Side-chain swaps in a minibinder against a DNA primase/polymerase domain protein

The target was the DNA primase/polymerase bifunctional N-terminal domain-containing protein of a Caulobacteraceae bacterium.

Target sequence: MTDDLFALLEQGAACVCLARNDKRPLGTAWNTLATSTADVIAGWLGDGYNLGILLGHGNLIDVEYDDEGGRQTLERLGLLSIRTPTWASGRGEHRLFRLAGPLPAMGWRKVGGAEIRIGGKPAQSVLPPSRHPSGRLYEWLISPLQCAPSAVTLADLGL

Starting binder sequence: SALEDFLDGLADTRDQFASVRGELRALRDAPEDLSPIETTIIIQDAVAVTQNFEDFLEASLERLQ

Structure prediction before any mutation:
Amino acid sequence: MTDDLFALLEQGAACVCLARNDKRPLGTAWNTLATSTADVIAGWLGDGYNLGILLGHGNLIDVEYDDEGGRQTLERLGLLSIRTPTWASGRGEHRLFRLAGPLPAMGWRKVGGAEIRIGGKPAQSVLPPSRHPSGRLYEWLISPLQCAPSAVTLADLGL
Amino acid sequence: SALEDFLDGLADTRDQFASVRGELRALRDAPEDLSPIETTIIIQDAVAVTQNFEDFLEASLERLQ
């Protein structure tokens, strides 16, 4: 288990076990099976399972774009210039923020070309060092070791 | 609406039980196909789904009173 993941757990994250080479959480009630226990998470990774972050836990949320339209949405909202833990998604990025204030009762929302996973209803995002079905590894672009999740409001997100 | 929330809860419970039943059948019928982690998660999932149902029933009974 990497120092990046230890830092993320210290920042209030909880993780879920995902199927190998996939983004599907294991267990129907996977959100209640989430854990911040490093030894358990290390066991999953050592056995080749993928890893997800439970959104909403610790008020941690994911802002994702996967194309130029989504990137332009983040730029318009002022989110692209904010330093925060970031990892690659397909053609774009996942950006992890901490929501200021109470978590609204929503799982995710599309805002322009971006997808925002809030986690007020069960939502998760695949994390490094997970393996994509293509064989590519999910990798940090800006590690949780380099910075903590930046705070944002719902207004900052266009919500 | 309160009715939509209740109906959503019923549908969610039905779907959770169907999924857990499939997992438990896999454990019963071919345990050698499952890793120890998968076996543990299936058991934890079954406990969680049954607890979720009890919570749903309790909340529903409270609303009817």

Every structure and binding outcome described here was predicted by computation, not measured.

Step 1. For the binder's D45V variant, predicted affinity declined sharply from that of the starting design, which remained the reference. In helix 2, D45 had rested against target G27 and T28, hydrogen-bonding to the T28 side chain and the backbone of T28 and A29. Valine gave no reliable binding pose, probably because its hydrocarbon side chain could not replace those bonds.

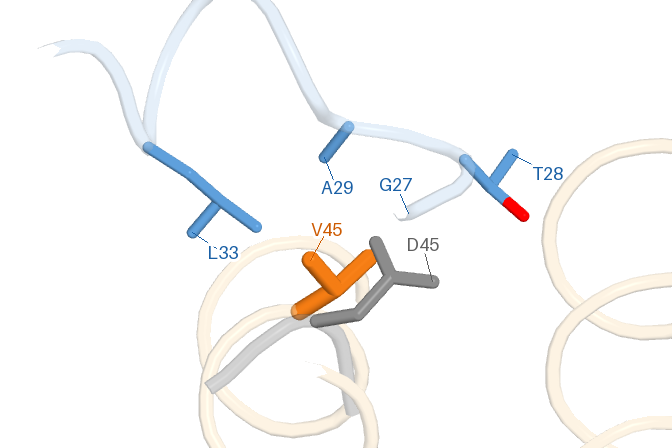
D45V laid onto the reference pose, with the old side chain gray, the new one orange, and target G27, T28, A29 and L33 blue. These views use one predicted model apiece and draw its polar contacts as dashes; the text counts only contacts that most of the models share.

Step 2. E23R/S35A was flagged as probably binding far more loosely than the reference. Binder E23, in helix 1, had only grazed target G27 and T28, whereas loop residue S35 had hydrogen-bonded to target Y49. The variant could not be placed with confidence. The lost hydroxyl was a plausible cause, but the charge reversal could also have contributed.

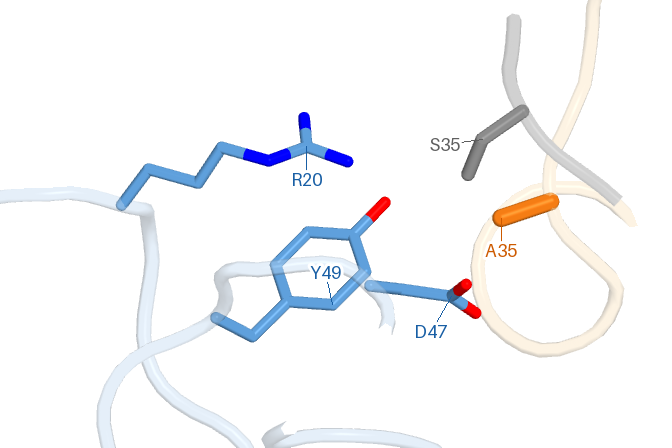
S35A beside target R20, D47 and Y49.

Step 3. Where E4D was made, predicted affinity was roughly preserved. Neither acid at this helix 1 position kept contact with the target, so shortening the side chain while retaining its charge apparently mattered little. The swap was not kept.

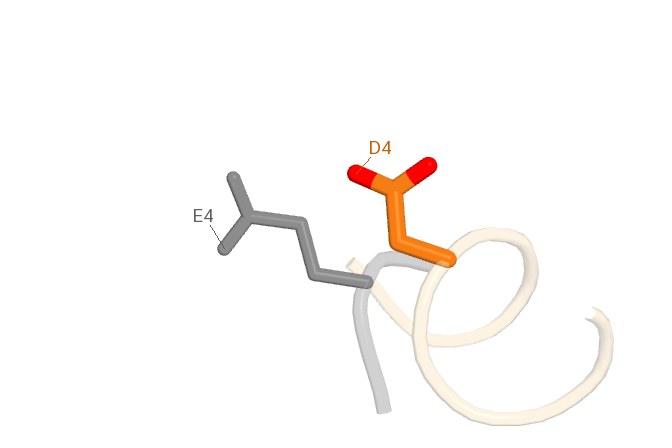
E4D, with no target residue close enough to draw.

Step 4. The change was I37A/A48L, and the modelled hold on the target was much looser. In binder helix 2, I37 had nestled against target W44, D47 and Y49, while A48 had skimmed target A29, T32 and L33. No dependable pose emerged. Removing hydrophobic surface from the aromatic patch, crowding position 48, or both might have been responsible.

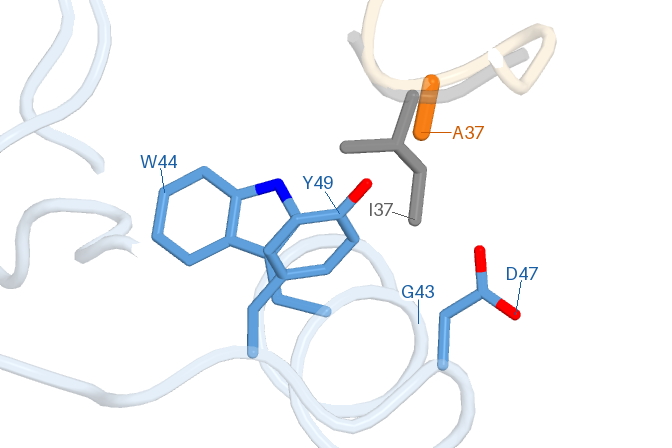
I37A laid onto the reference pose, with target G43, W44, D47 and Y49.

Step 5. In silico, E23K/E38P was expected to lower affinity greatly. Binder E23 had lain at the edge of the interface, but E38 had both leaned on target Y49 and hydrogen-bonded to it. The variant found no convincing placement. Proline could not supply that bond and may have distorted helix 2, although its effect was not separated from that of lysine.

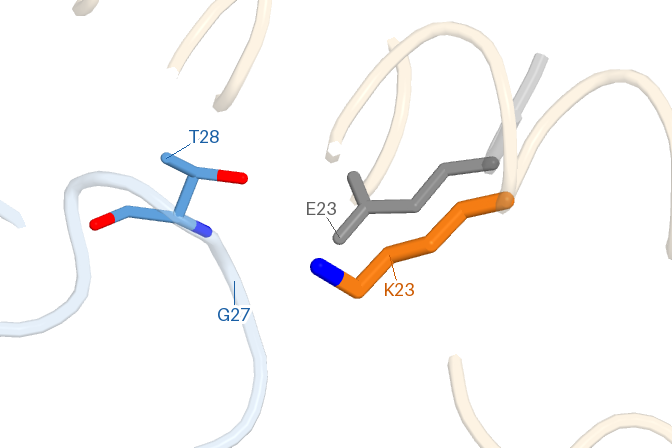
E23K laid onto the reference pose, with target G27 and T28.

Step 6. For the E58A variant, computed affinity held about steady. This helix 2 position had no lasting target contact as either glutamate or alanine, suggesting that its charge was dispensable. The starting design stayed as the reference.

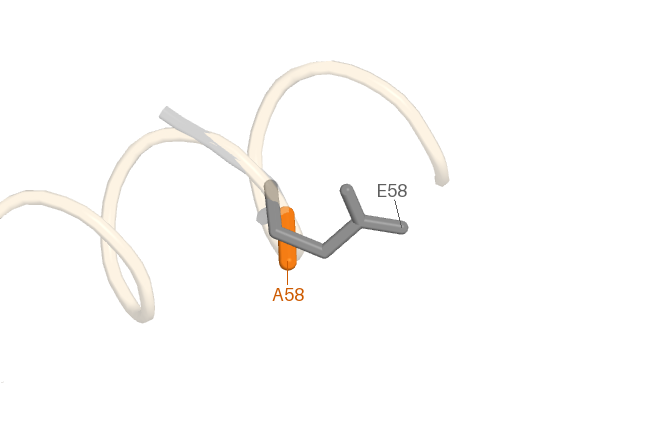
E58A, with no target residue within drawing range.

Step 7. E23H/A48H was predicted to bind far more loosely than the reference. Binder H23 still brushed target T28. H48 engaged more than alanine had, lying against target T32 and L33 and hydrogen-bonding to the side chain and backbone of T32. However, binder Q44 lost its contact with target L33. The ring may have made its bonds at the expense of the surrounding fit, though neither swap was tested alone.

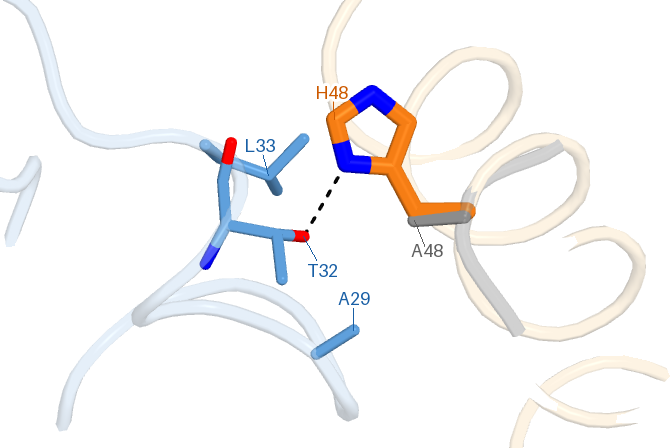
A48H beside target A29, T32 and L33.

Step 8. Where D8E/L61R was made, predicted affinity climbed, and the variant became the reference. Neither position 8 in helix 1 nor position 61 in helix 2 held a target contact, before or after. Elsewhere, binder A48 settled against target T32, and binder N52 gained a hydrogen bond to the same threonine. This suggested an indirect adjustment of helix 2, attributable only to the pair.

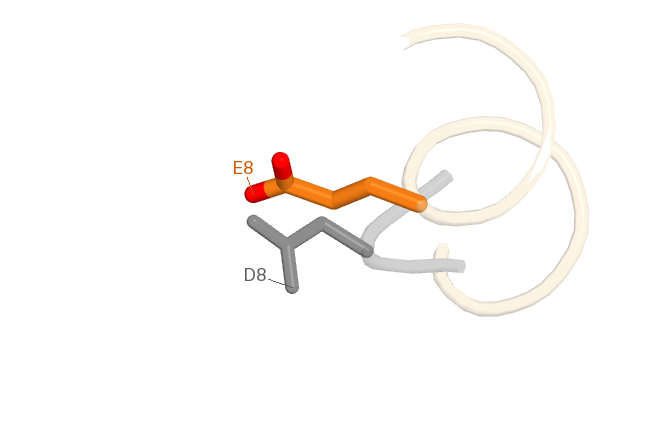
D8E, with no target residue near enough to show.

Step 9. The change was T13S/E54A, and the computed hold on the target was tighter. The swaps removed a methyl branch from helix 1 and a charge from helix 2. Neither site engaged the target steadily in either form, so the contacts did not explain the gain. Both swaps joined D8E/L61R in the new reference.

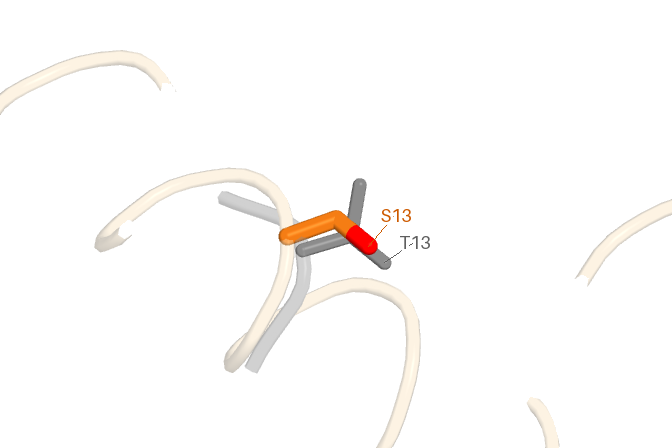
T13S, with no target residue close enough to draw.

Step 10. In silico, I37L/D45H was expected to reduce affinity severely. Binder I37 had covered target W44, D47 and Y49, and binder D45 had bonded to the target loop at T28 and A29. No trustworthy pose remained. Leucine kept the hydrophobicity but altered the shape, while histidine replaced a compact carboxylate with a ring; either could have spoiled the fit.

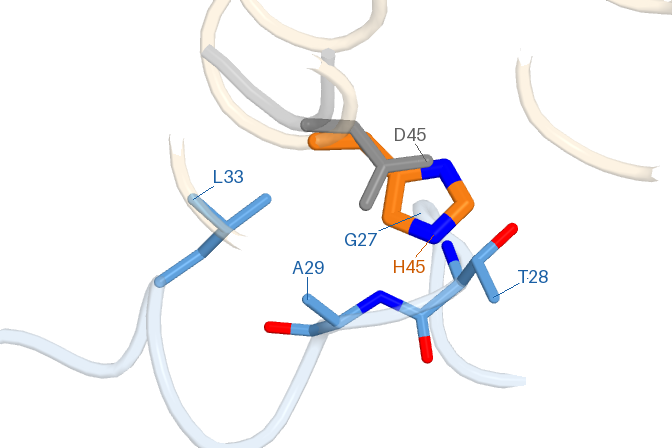
D45H laid onto the reference pose, with target G27, T28, A29 and L33.

Step 11. For the I41G/N52K variant, predicted affinity fell steeply. In helix 2, I41 had made hydrophobic contact with target C17 and L26, and N52 had hydrogen-bonded to target T32. The bound arrangement became uncertain. Glycine removed the nonpolar side chain and may have loosened the helix, while lysine was perhaps a poor substitute for a short, neutral amide.

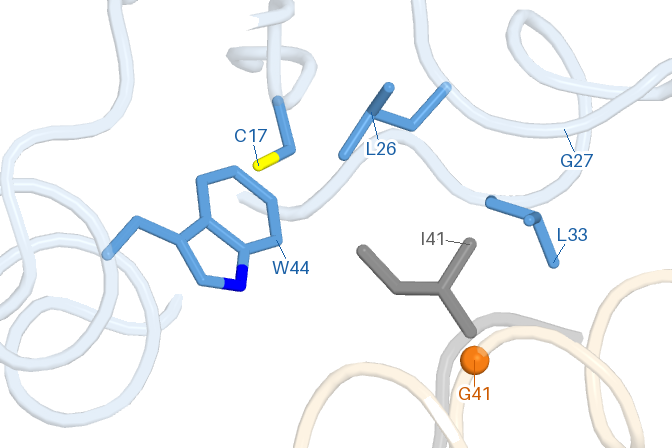
I41G laid onto the reference pose, with target C17, L26, G27, L33 and W44.

Step 12. V20A was flagged as probably looser than the reference in the models. Valine in helix 1 had made only glancing contact with target T28, and alanine made no persistent contact. That marginal touch may have been useful, or the larger side chain may have supported the binder's own packing.

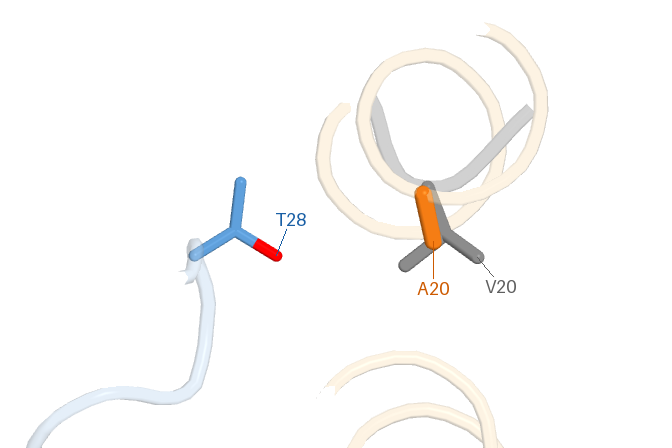
V20A beside target T28.

Step 13. Where Q16E/A48G was made, modelled affinity dropped a long way. Binder E16 lay against target T28 as glutamine had, but G48 only skimmed target A29 and T32, where alanine had sat against T32. Binder S19 also lost its packing against target T28, and binder N52 its hydrogen bond to target T32. Both the added charge and the missing methyl group were possible causes.

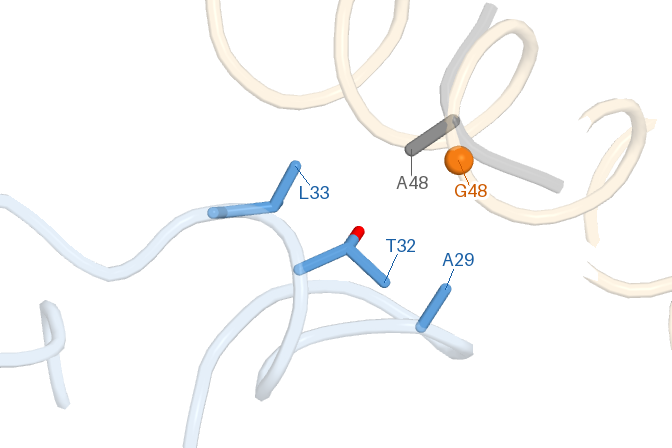
A48G beside target A29, T32 and L33.

Step 14. The change was E23W, and the predicted hold on the target was looser. Glutamate had brushed target G27 and T28, whereas tryptophan found no stable partner on the target. The large ring thus appeared to add hydrophobic bulk without adding any interface.

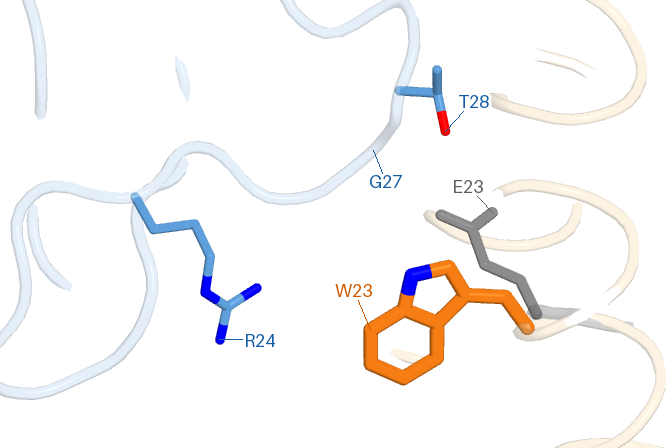
E23W beside target R24, G27 and T28.

Step 15. In silico, S19P/I37A was expected to weaken binding greatly. Binder S19 had touched and hydrogen-bonded to target T28, and binder I37 had occupied the patch around target W44 and Y49. As with the earlier I37A pair, no reliable pose was found. Truncating the isoleucine was again suspect, but proline also removed a hydroxyl and could have bent helix 1.

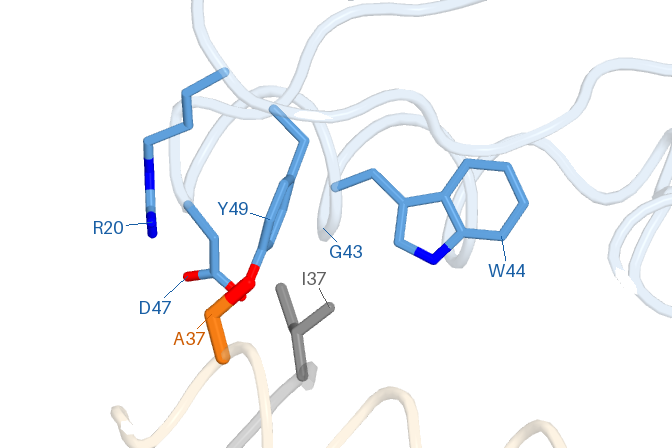
I37A beside target R20, G43, W44, D47 and Y49.

Step 16. For the I37F/Q44L variant, computed affinity declined sharply. Binder I37 had fitted against target W44, D47 and Y49, and binder Q44 against target L33. Although both replacements were hydrophobic, the complex could not be modelled confidently. Phenylalanine may have been too large, or leucine may have lacked the reach of glutamine.

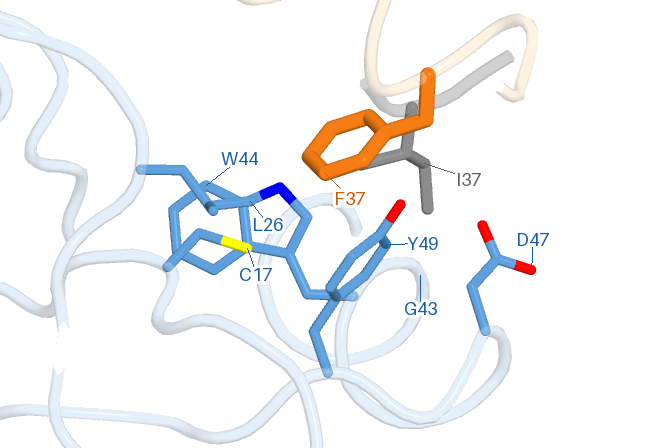
I37F among target C17, L26, G43, W44, D47 and Y49.

Step 17. L7F/N52A was predicted to bind more loosely than the reference. Position 7 in helix 1 had no sustained target contact with either side chain. Alanine at 52 gave up the hydrogen bond to target T32, and binder A48 lost its packing there too. This suggested that the two contacts supported each other, although an indirect effect of L7F could not be excluded.

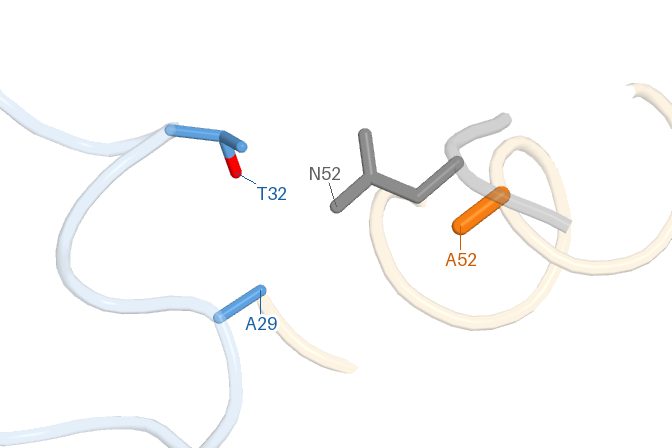
N52A beside target A29 and T32.

Step 18. Where E23D was made, predicted affinity rose, and the swap was carried into the reference. The shorter acid gave up the faint contact with target G27 and T28. Binder Q16 gained a hydrogen bond to the backbone of target T28, while binder S19 and D45 lost theirs to its side chain. Retracting position 23 with its charge intact may have let this target loop sit more favorably.

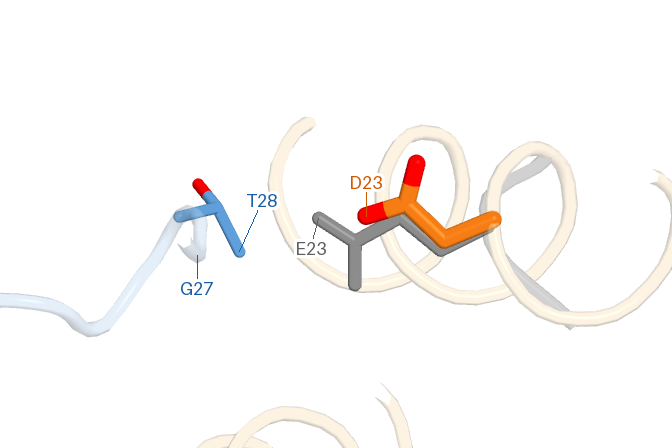
E23D beside target G27 and T28.

Step 19. The change was A48F, and the modelled hold on the target was much looser. Phenylalanine reached target L33 as well as T32. Binder D45 gained contact with target L33, and binder V49 with target T28. Binder S19 regained its hydrogen bond to T28 but lost its packing there, and binder Q16 lost its bond to that residue's backbone. The ring probably forced a poorer seating despite the added contacts, and it was not kept.

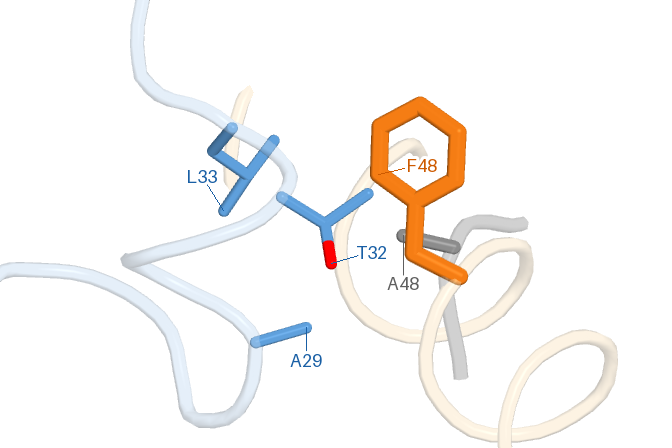
A48F beside target A29, T32 and L33.

The best design was that of step 18, carrying D8E/T13S/E23D/E54A/L61R. It was predicted to bind far better than the starting design, with a confidently modelled interface.

Final binder sequence: SALEDFLEGLADSRDQFASVRGDLRALRDAPEDLSPIETTIIIQDAVAVTQNFADFLEASRERLQ

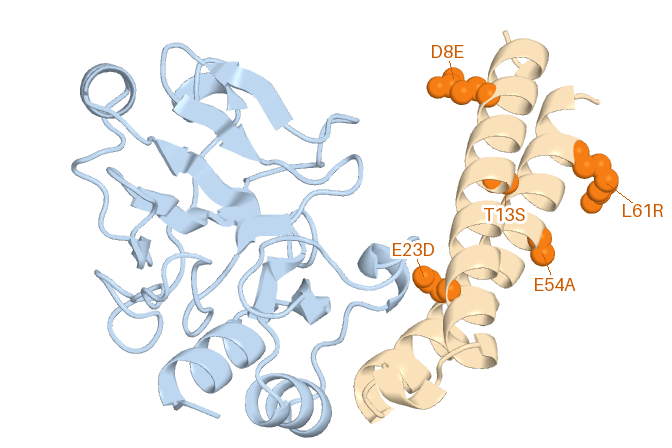
The final complex, with the target pale blue, the binder pale orange and the side chains that differ from the start as orange spheres.

The predictions favored an interface carried mainly by binder helix 2. Aspartate at 45 bonded to the backbone of target T28 and A29, and replacing it with valine alone was very costly. Isoleucine at 37 covered target W44, D47 and Y49, and isoleucine at 41 met target C17 and L26. Around them, binder S35 and E38 supplied polar groups to target Y49, binder Q44 reached target L33, and binder N52 offered an amide to target T32. Apart from D45, these residues were changed only in pairs, so their individual requirements were less certain.

In helix 1, the predictions favored Q16 and S19 against target T28, valine over alanine at 20, and a short acid at 23. At binder position 48, facing target T32, they favored alanine: every variant with a larger residue or glycine fared far worse, though only phenylalanine was tested alone. They argued against added bulk at 23 or 48 and, more tentatively, against proline or glycine at helical contact sites. The predicted gains all came from swaps at the rim of the interface or away from it, with the central side chains left in place.